# Reading a minibinder interface on a 4Fe-4S protein

A tyrosine on a helix, offering both an aromatic ring and a hydrogen-bonding hydroxyl, marks this site on a 4Fe-4S domain-containing protein from Eubacteriales. Every structure and binding effect described here is computed, not measured.

Target sequence: MYLNYISLQEIQPCSTVDAKFGIIAGLSDGIKDIMPYINGINPTAVYNQKQGWISFRIRQRIITLYDQELKGVYLLSETDAYEILDYVRDMINDLDSKRDEIVPDYTVAKMPSYVDIYKLLPKTNCRKCGEVTCLAFSGKLLTGMTKMEKCTPIFEESYQIERFEIDQVMALYGYKD

Starting minibinder: PLEVGDVFTGDEVIAVLEEMDIEDAEFLDNNTIELEAEYDGYIYIFIHNLDTNTLEVIEVRPA

The two are predicted to dock like this:
Amino acid sequence: MYLNYISLQEIQPCSTVDAKFGIIAGLSDGIKDIMPYINGINPTAVYNQKQGWISFRIRQRIITLYDQELKGVYLLSETDAYEILDYVRDMINDLDSKRDEIVPDYTVAKMPSYVDIYKLLPKTNCRKCGEVTCLAFSGKLLTGMTKMEKCTPIFEESYQIERFEIDQVMALYGYKD
Amino acid sequence: PLEVGDVFTGDEVIAVLEEMDIEDAEFLDNNTIELEAEYDGYIYIFIHNLDTNTLEVIEVRPA
């Protein structure tokens, strides 16, 4: 068997989405060689070969695989986490068994940039977050130098969709919060 | 097309970046981003200083 098991190592509530969970899990075996095959069959996949990870969606959940580690966000519960880990393990092993039937894709998908996050922000440059501009804030979100909670205006009801979209971009970069 | 040494400030920075197809962005330090972008058949490398809100063209090449 190519991947024997995935062990849940950490589960915590998501900070920005009620009743959802973030997880970290360990893989029993290195799986980086299957990533081009995931990339070749999954239209939601975002593959970064240089940094050695691939991210994809399972309904609302975002799963990021590294060679021996898994991170997930928007899991529904601890039970959901175990079910998703089993599903991912089985999917990886199935892809491994069917390599002859799958065309691997080594192209690196373009990640959303800090400018894409900026487009979702209020763009008032109010400086309540402590940054000189909303554009500076968007850049520092992606390095972990700040948190979305510092932009108090985006927590108004009218920005509910934008908050979710920023959370999704942050999850692609591996942030749980 | 933009030229090496061009510098944009204030509202010009986002105006330039919004037109670009940003291919990569790498933090050189906490306040400095080196980014690669494509626009209208050219590839540009910029240095964006977040504290000064300045964007400088440091490389231009055909795509």

The binder has 63 residues, so every residue numbered above 100 is the target's, including that tyrosine, Y114. Each design is made from and compared with the incumbent, the best design so far.

## The second strand and its neighbors

Problem: What does E23Q/F27L, in the binder's second strand, do to the starting design?

Solution: Predicted binding is essentially unchanged, and the starting design stays. E23 only grazes K110, and Q23 has no steady contact. F27 lies against G139 and T143, whereas L27 meets T143 and M145 while binder I33 takes over G139. Packing seems to be redistributed rather than lost.

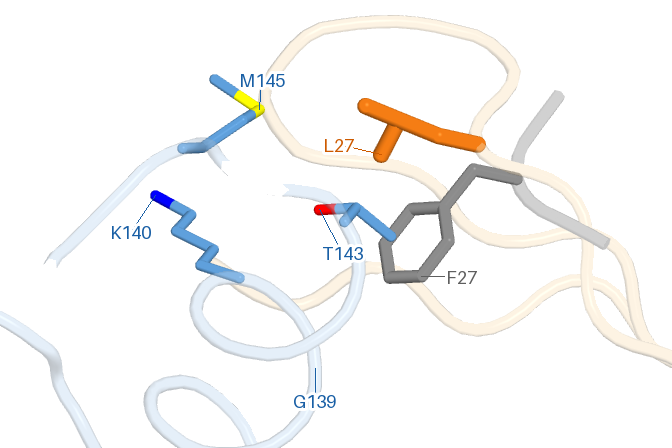
F27L near G139, K140, T143 and M145, with the old side chain gray, the new one orange and target residues blue. Throughout, dashed lines are the polar contacts of just the one model drawn; the text follows the consensus of the predictions, so the two can differ.

Problem: How does I22Q/N30W, in the second strand and the following loop, compare?

Solution: It ranks lower. I22 rests against S113 and V115; glutamine keeps V115 and hydrogen-bonds to S113. W30 adds T143 to the M145 contact of N30. Elsewhere, F27 shifts from G139 to L142 and binder D21 loses its salt bridge to K110. That loss, or a polar group beside V115, may outweigh the gains.

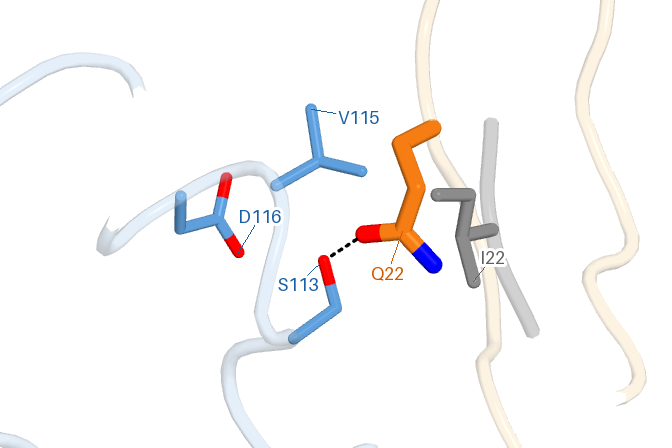
I22Q with target S113, V115 and D116.

Problem: What follows from N30Q/I33F, in that loop and the third strand?

Solution: Predicted binding is weaker. Q30 only brushes K140 and M145, giving up the packing of N30 against M145. F33 keeps the Y114 contact of I33 and reaches G139 and T143, while F27 loses G139. The two rings may compete for space.

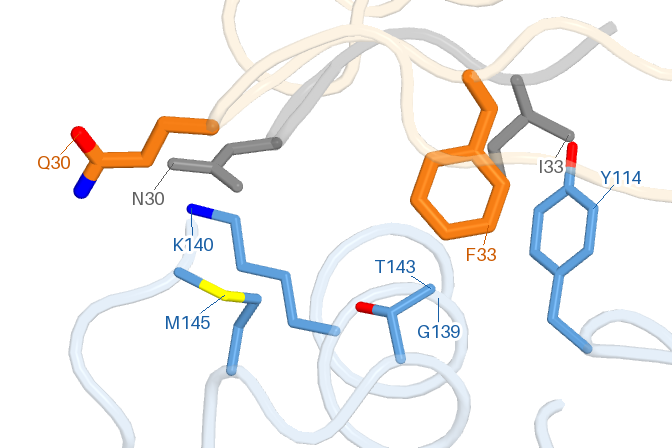
N30Q/I33F with target Y114, G139, K140, T143 and M145.

Problem: Where does N31E/N53V, in the same loop and the fifth strand, rank?

Solution: It ranks far lower. In the incumbent, N31 hydrogen-bonds to K140 and N53 lightly touches T133. Glutamate might seem a natural partner for lysine, but this design cannot be placed reliably on the target, so no new contacts explain the result.

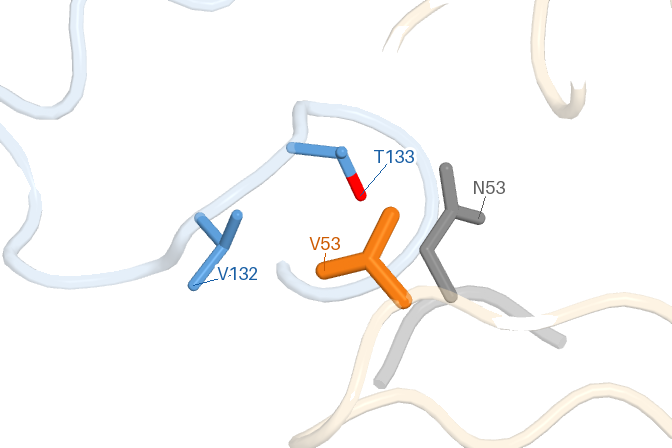
N53V with target V132 and T133.

## The helix and the fourth strand

Problem: What is the effect of L17V/H48F, in the binder's helix and fourth strand?

Solution: The pair is predicted to impair binding severely. In the incumbent, L17 contacts V115, while H48 sits against Y114 and L135 and hydrogen-bonds to Y114. No dependable bound arrangement emerges for the new design. Valine's shorter reach and phenylalanine's inability to make that hydrogen bond are both plausible causes.

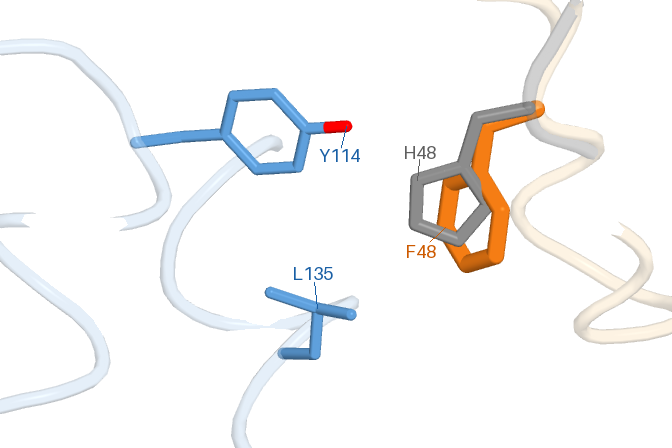
H48F, laid onto the earlier design's pose, with target Y114 and L135.

Problem: How does H48F fare with a different helix replacement, as E18M/H48F?

Solution: Predicted binding is again far weaker, and the binder's placement is uncertain. E18 only skims Y118 and K119, and L17 is intact. Suspicion therefore falls on the shared H48F, although it is not tested alone.

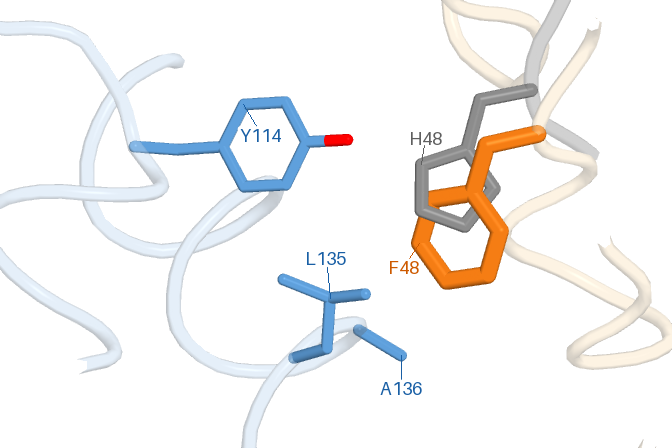
H48F with target Y114, L135 and A136.

## Along the second strand

Problem: What happens with E23Y/N31T, in the second strand and its adjoining loop?

Solution: Predicted binding is about the same, so neither replacement is kept. Y23 loses the faint K110 contact, T31 merely grazes K140 where N31 makes a hydrogen bond, and F27 moves from G139 to L142. That hydrogen bond appears dispensable here.

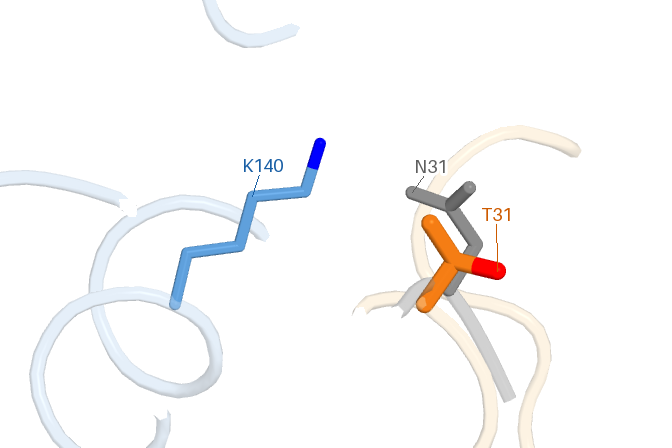
N31T with target K140.

Problem: How does E23Q/A25Q, both in the second strand, compare?

Solution: It is predicted to boost binding and becomes the incumbent. Position 23 still only brushes K110. A25 simply rests on Y114, but Q25 lies against S113 and hydrogen-bonds to Y173 and the Y114 backbone. F27 again trades G139 for L142. The reach and polar amide of Q25 offer the likeliest explanation, though the replacements are not separated.

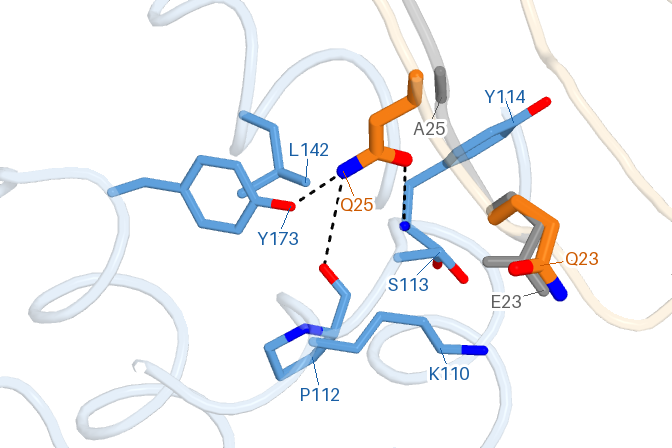
E23Q/A25Q with target K110, P112, S113, Y114, L142 and Y173.

## Around target L135 and A136

Problem: What does V13A/I14T, in the helix, do to this incumbent?

Solution: Predicted binding is reduced. A13 loses valine's light touch on L135. T14 still meets Y118 and L135, and binder E18 gains packing against Y118. Threonine, smaller and more polar than isoleucine, probably suits this hydrophobic patch less well.

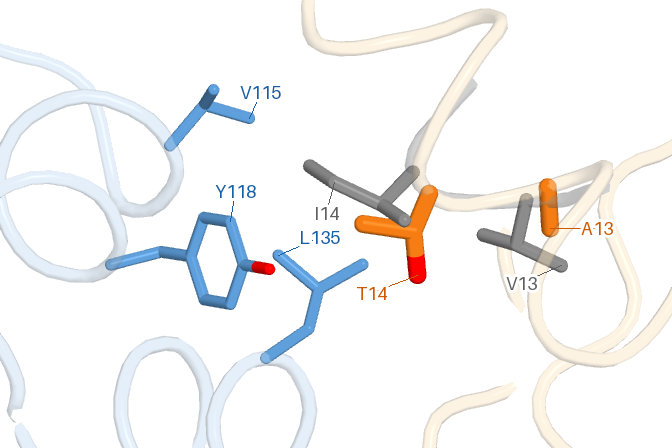
V13A/I14T with target V115, Y118 and L135.

Problem: Where does H48F/L50V, in the fourth strand and the loop after it, rank?

Solution: It ranks far lower, with no trustworthy model of the complex. The incumbent's L50 covers A136, G139 and K140, which valine may struggle to span. Phenylalanine again lacks the ring nitrogens that let H48 hydrogen-bond to Y114.

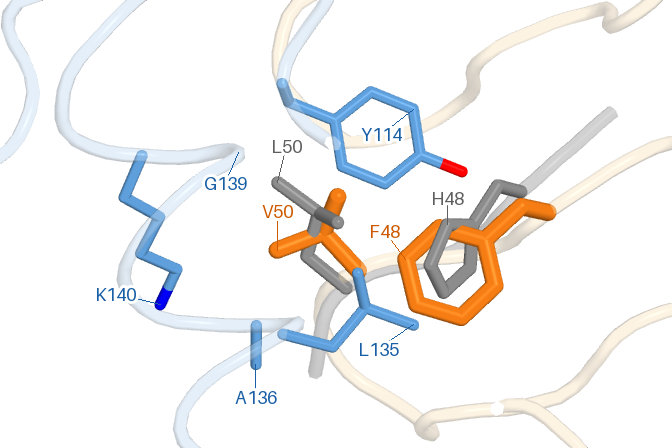
H48F/L50V with target Y114, L135, A136, G139 and K140.

Problem: What comes of I22W/L50F, which puts aromatic rings in the second strand and that loop?

Solution: The pair is predicted to diminish binding sharply. W22 keeps the backbone hydrogen bond to K110 and the S113 contact but loses V115. F50 adds Y114 to leucine's contacts. Binder D51 loses its salt bridge to K140, though it also escapes the like-charged E131. The larger rings may disturb the fit.

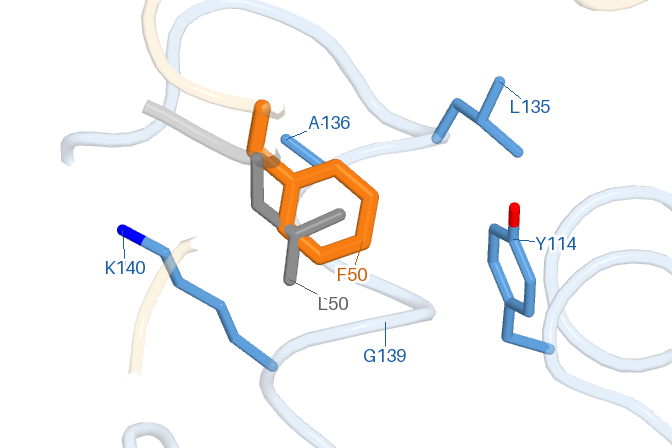
L50F with target Y114, A136, G139 and K140.

## The strands facing target Y114

Problem: How does Q25L/N31W, in the second strand and the next loop, fare?

Solution: Predicted binding is much weaker. L25 touches Y114 and Y173 but cannot make glutamine's hydrogen bonds to them, and W31 loses the bond to K140. Since the N31T design tolerates that last loss, the missing Q25 amide or tryptophan's bulk is the more likely cause.

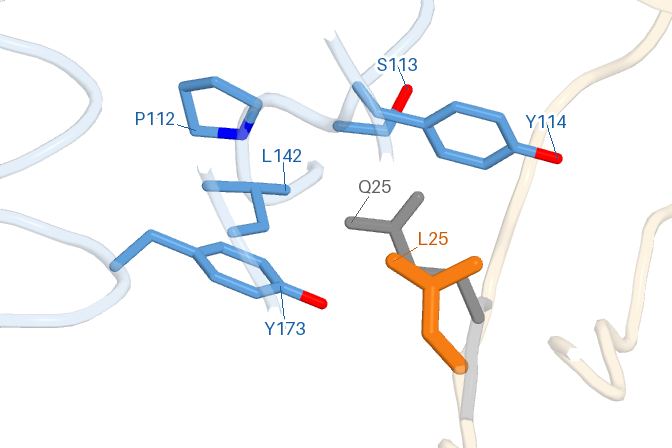
Q25L with target P112, S113, Y114, L142 and Y173.

Problem: What follows from P1G/I33L, at the amino terminus and in the third strand?

Solution: Predicted binding is improved, and this design becomes the incumbent. Position 1 has no steady target contact before or after. L33 keeps Y114 and releases G139. Elsewhere I14 gains V115, L17 gains Y114 and F27 returns from L142 to G139, while L50 loses G139 and Q25 loses its bond to Y173. Leucine's different branching may let its neighbors settle better, but P1G could contribute.

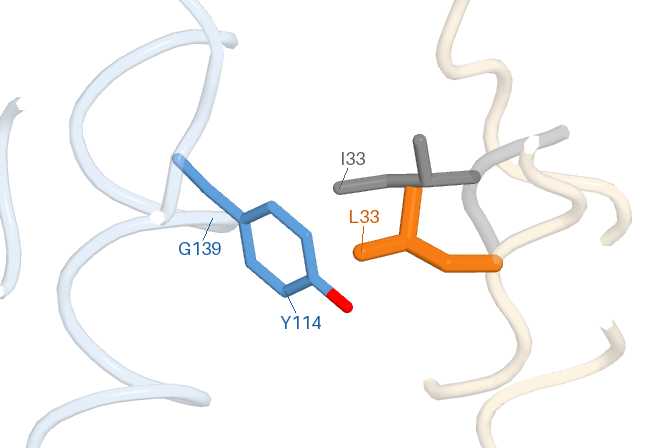
I33L with target Y114 and G139.

## The flanks at target Y118 and K140

Problem: What is the effect of E3R/I14T, in the amino-terminal loop and the helix?

Solution: It is predicted to impair binding. Neither residue at position 3 engages the target steadily. I14 spans V115, Y118 and L135, whereas T14 retains only Y118. L17 and F27 also lose packing, although Q25 regains Y173. Both I14T designs thus suggest that this patch prefers a larger nonpolar side chain.

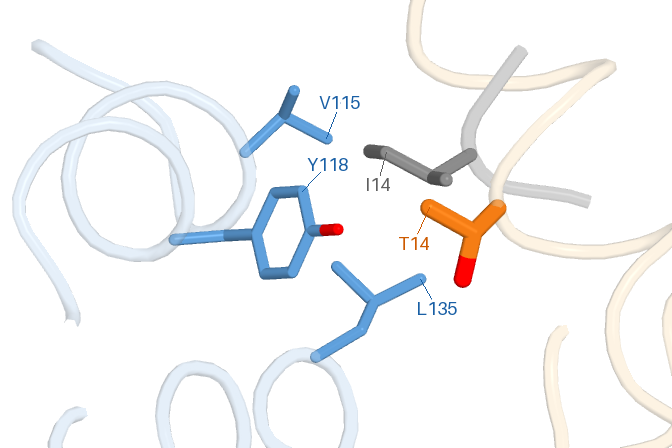
I14T with target V115, Y118 and L135.

Problem: How does L33I/L50I, exchanging isomers in the third strand and the loop after the fourth, compare?

Solution: It ranks lower. Position 33 still meets Y114, and position 50 still meets A136 and K140. However, I14 loses V115, L17 loses Y114 and F27 exchanges K140 for L142. The restored Q25–Y173 hydrogen bond and D51–K140 salt bridge apparently do not compensate. Branching may matter through its effect on surrounding packing.

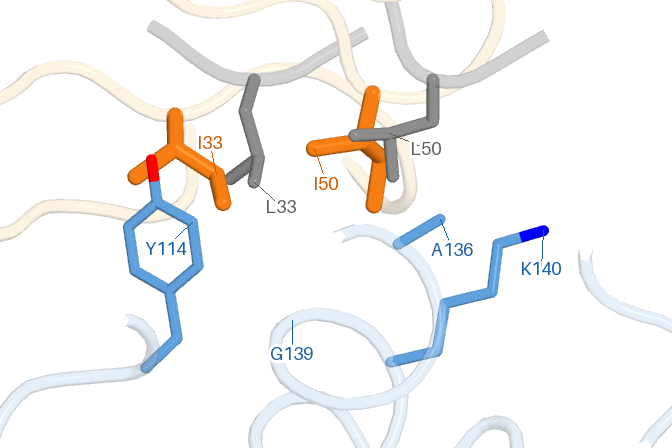
L33I/L50I with target Y114, A136, G139 and K140.

Problem: What happens with L50I/N53Q, in that loop and the fifth strand?

Solution: Predicted binding is greatly reduced. I50 keeps A136 and K140, while the longer Q53 meets V132 instead of T133. The surrounding contacts change as in the previous design even with L33 present, which points to L50I for those shifts. N53Q may add to the penalty.

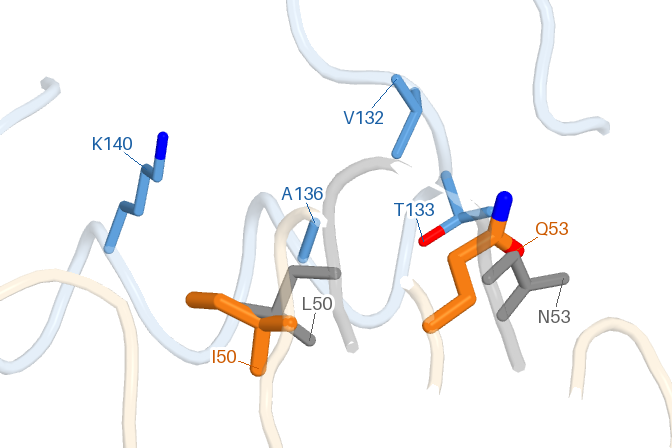
L50I/N53Q with target V132, T133, A136 and K140.

## The whole interface

The best design carries P1G/E23Q/A25Q/I33L. It ranks far higher than the start, and its interface is predicted with confidence.

Final sequence: GLEVGDVFTGDEVIAVLEEMDIQDQEFLDNNTLELEAEYDGYIYIFIHNLDTNTLEVIEVRPA

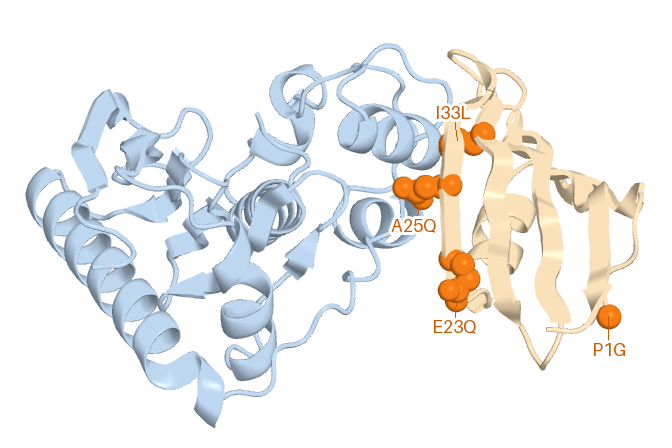
The final complex, with the target pale blue, the binder pale orange and side chains that differ from the start as orange spheres.

The predictions favor a binder that surrounds target Y114 with both polar and nonpolar partners. H48 hydrogen-bonds to it, Q25 bonds to its backbone, and L17, I22, L33 and L35 supply aliphatic packing. On the flanks, they favor isoleucine at 14 against V115, Y118 and L135, a hydrophobic residue at 27 near T143, and leucine at 50 against A136 and K140. D21 pairs with K110, while position 23 appears tolerant.

They disfavor designs with phenylalanine at 48, threonine at 14, aromatic bulk at 22 or 33, glutamine at 22, or the tested replacements of N30, L50 and N53, although each lesson rests on paired replacements. Extra hydrogen bonds or salt bridges do not ensure stronger predicted binding when the packing around Y114 and V115 is lost.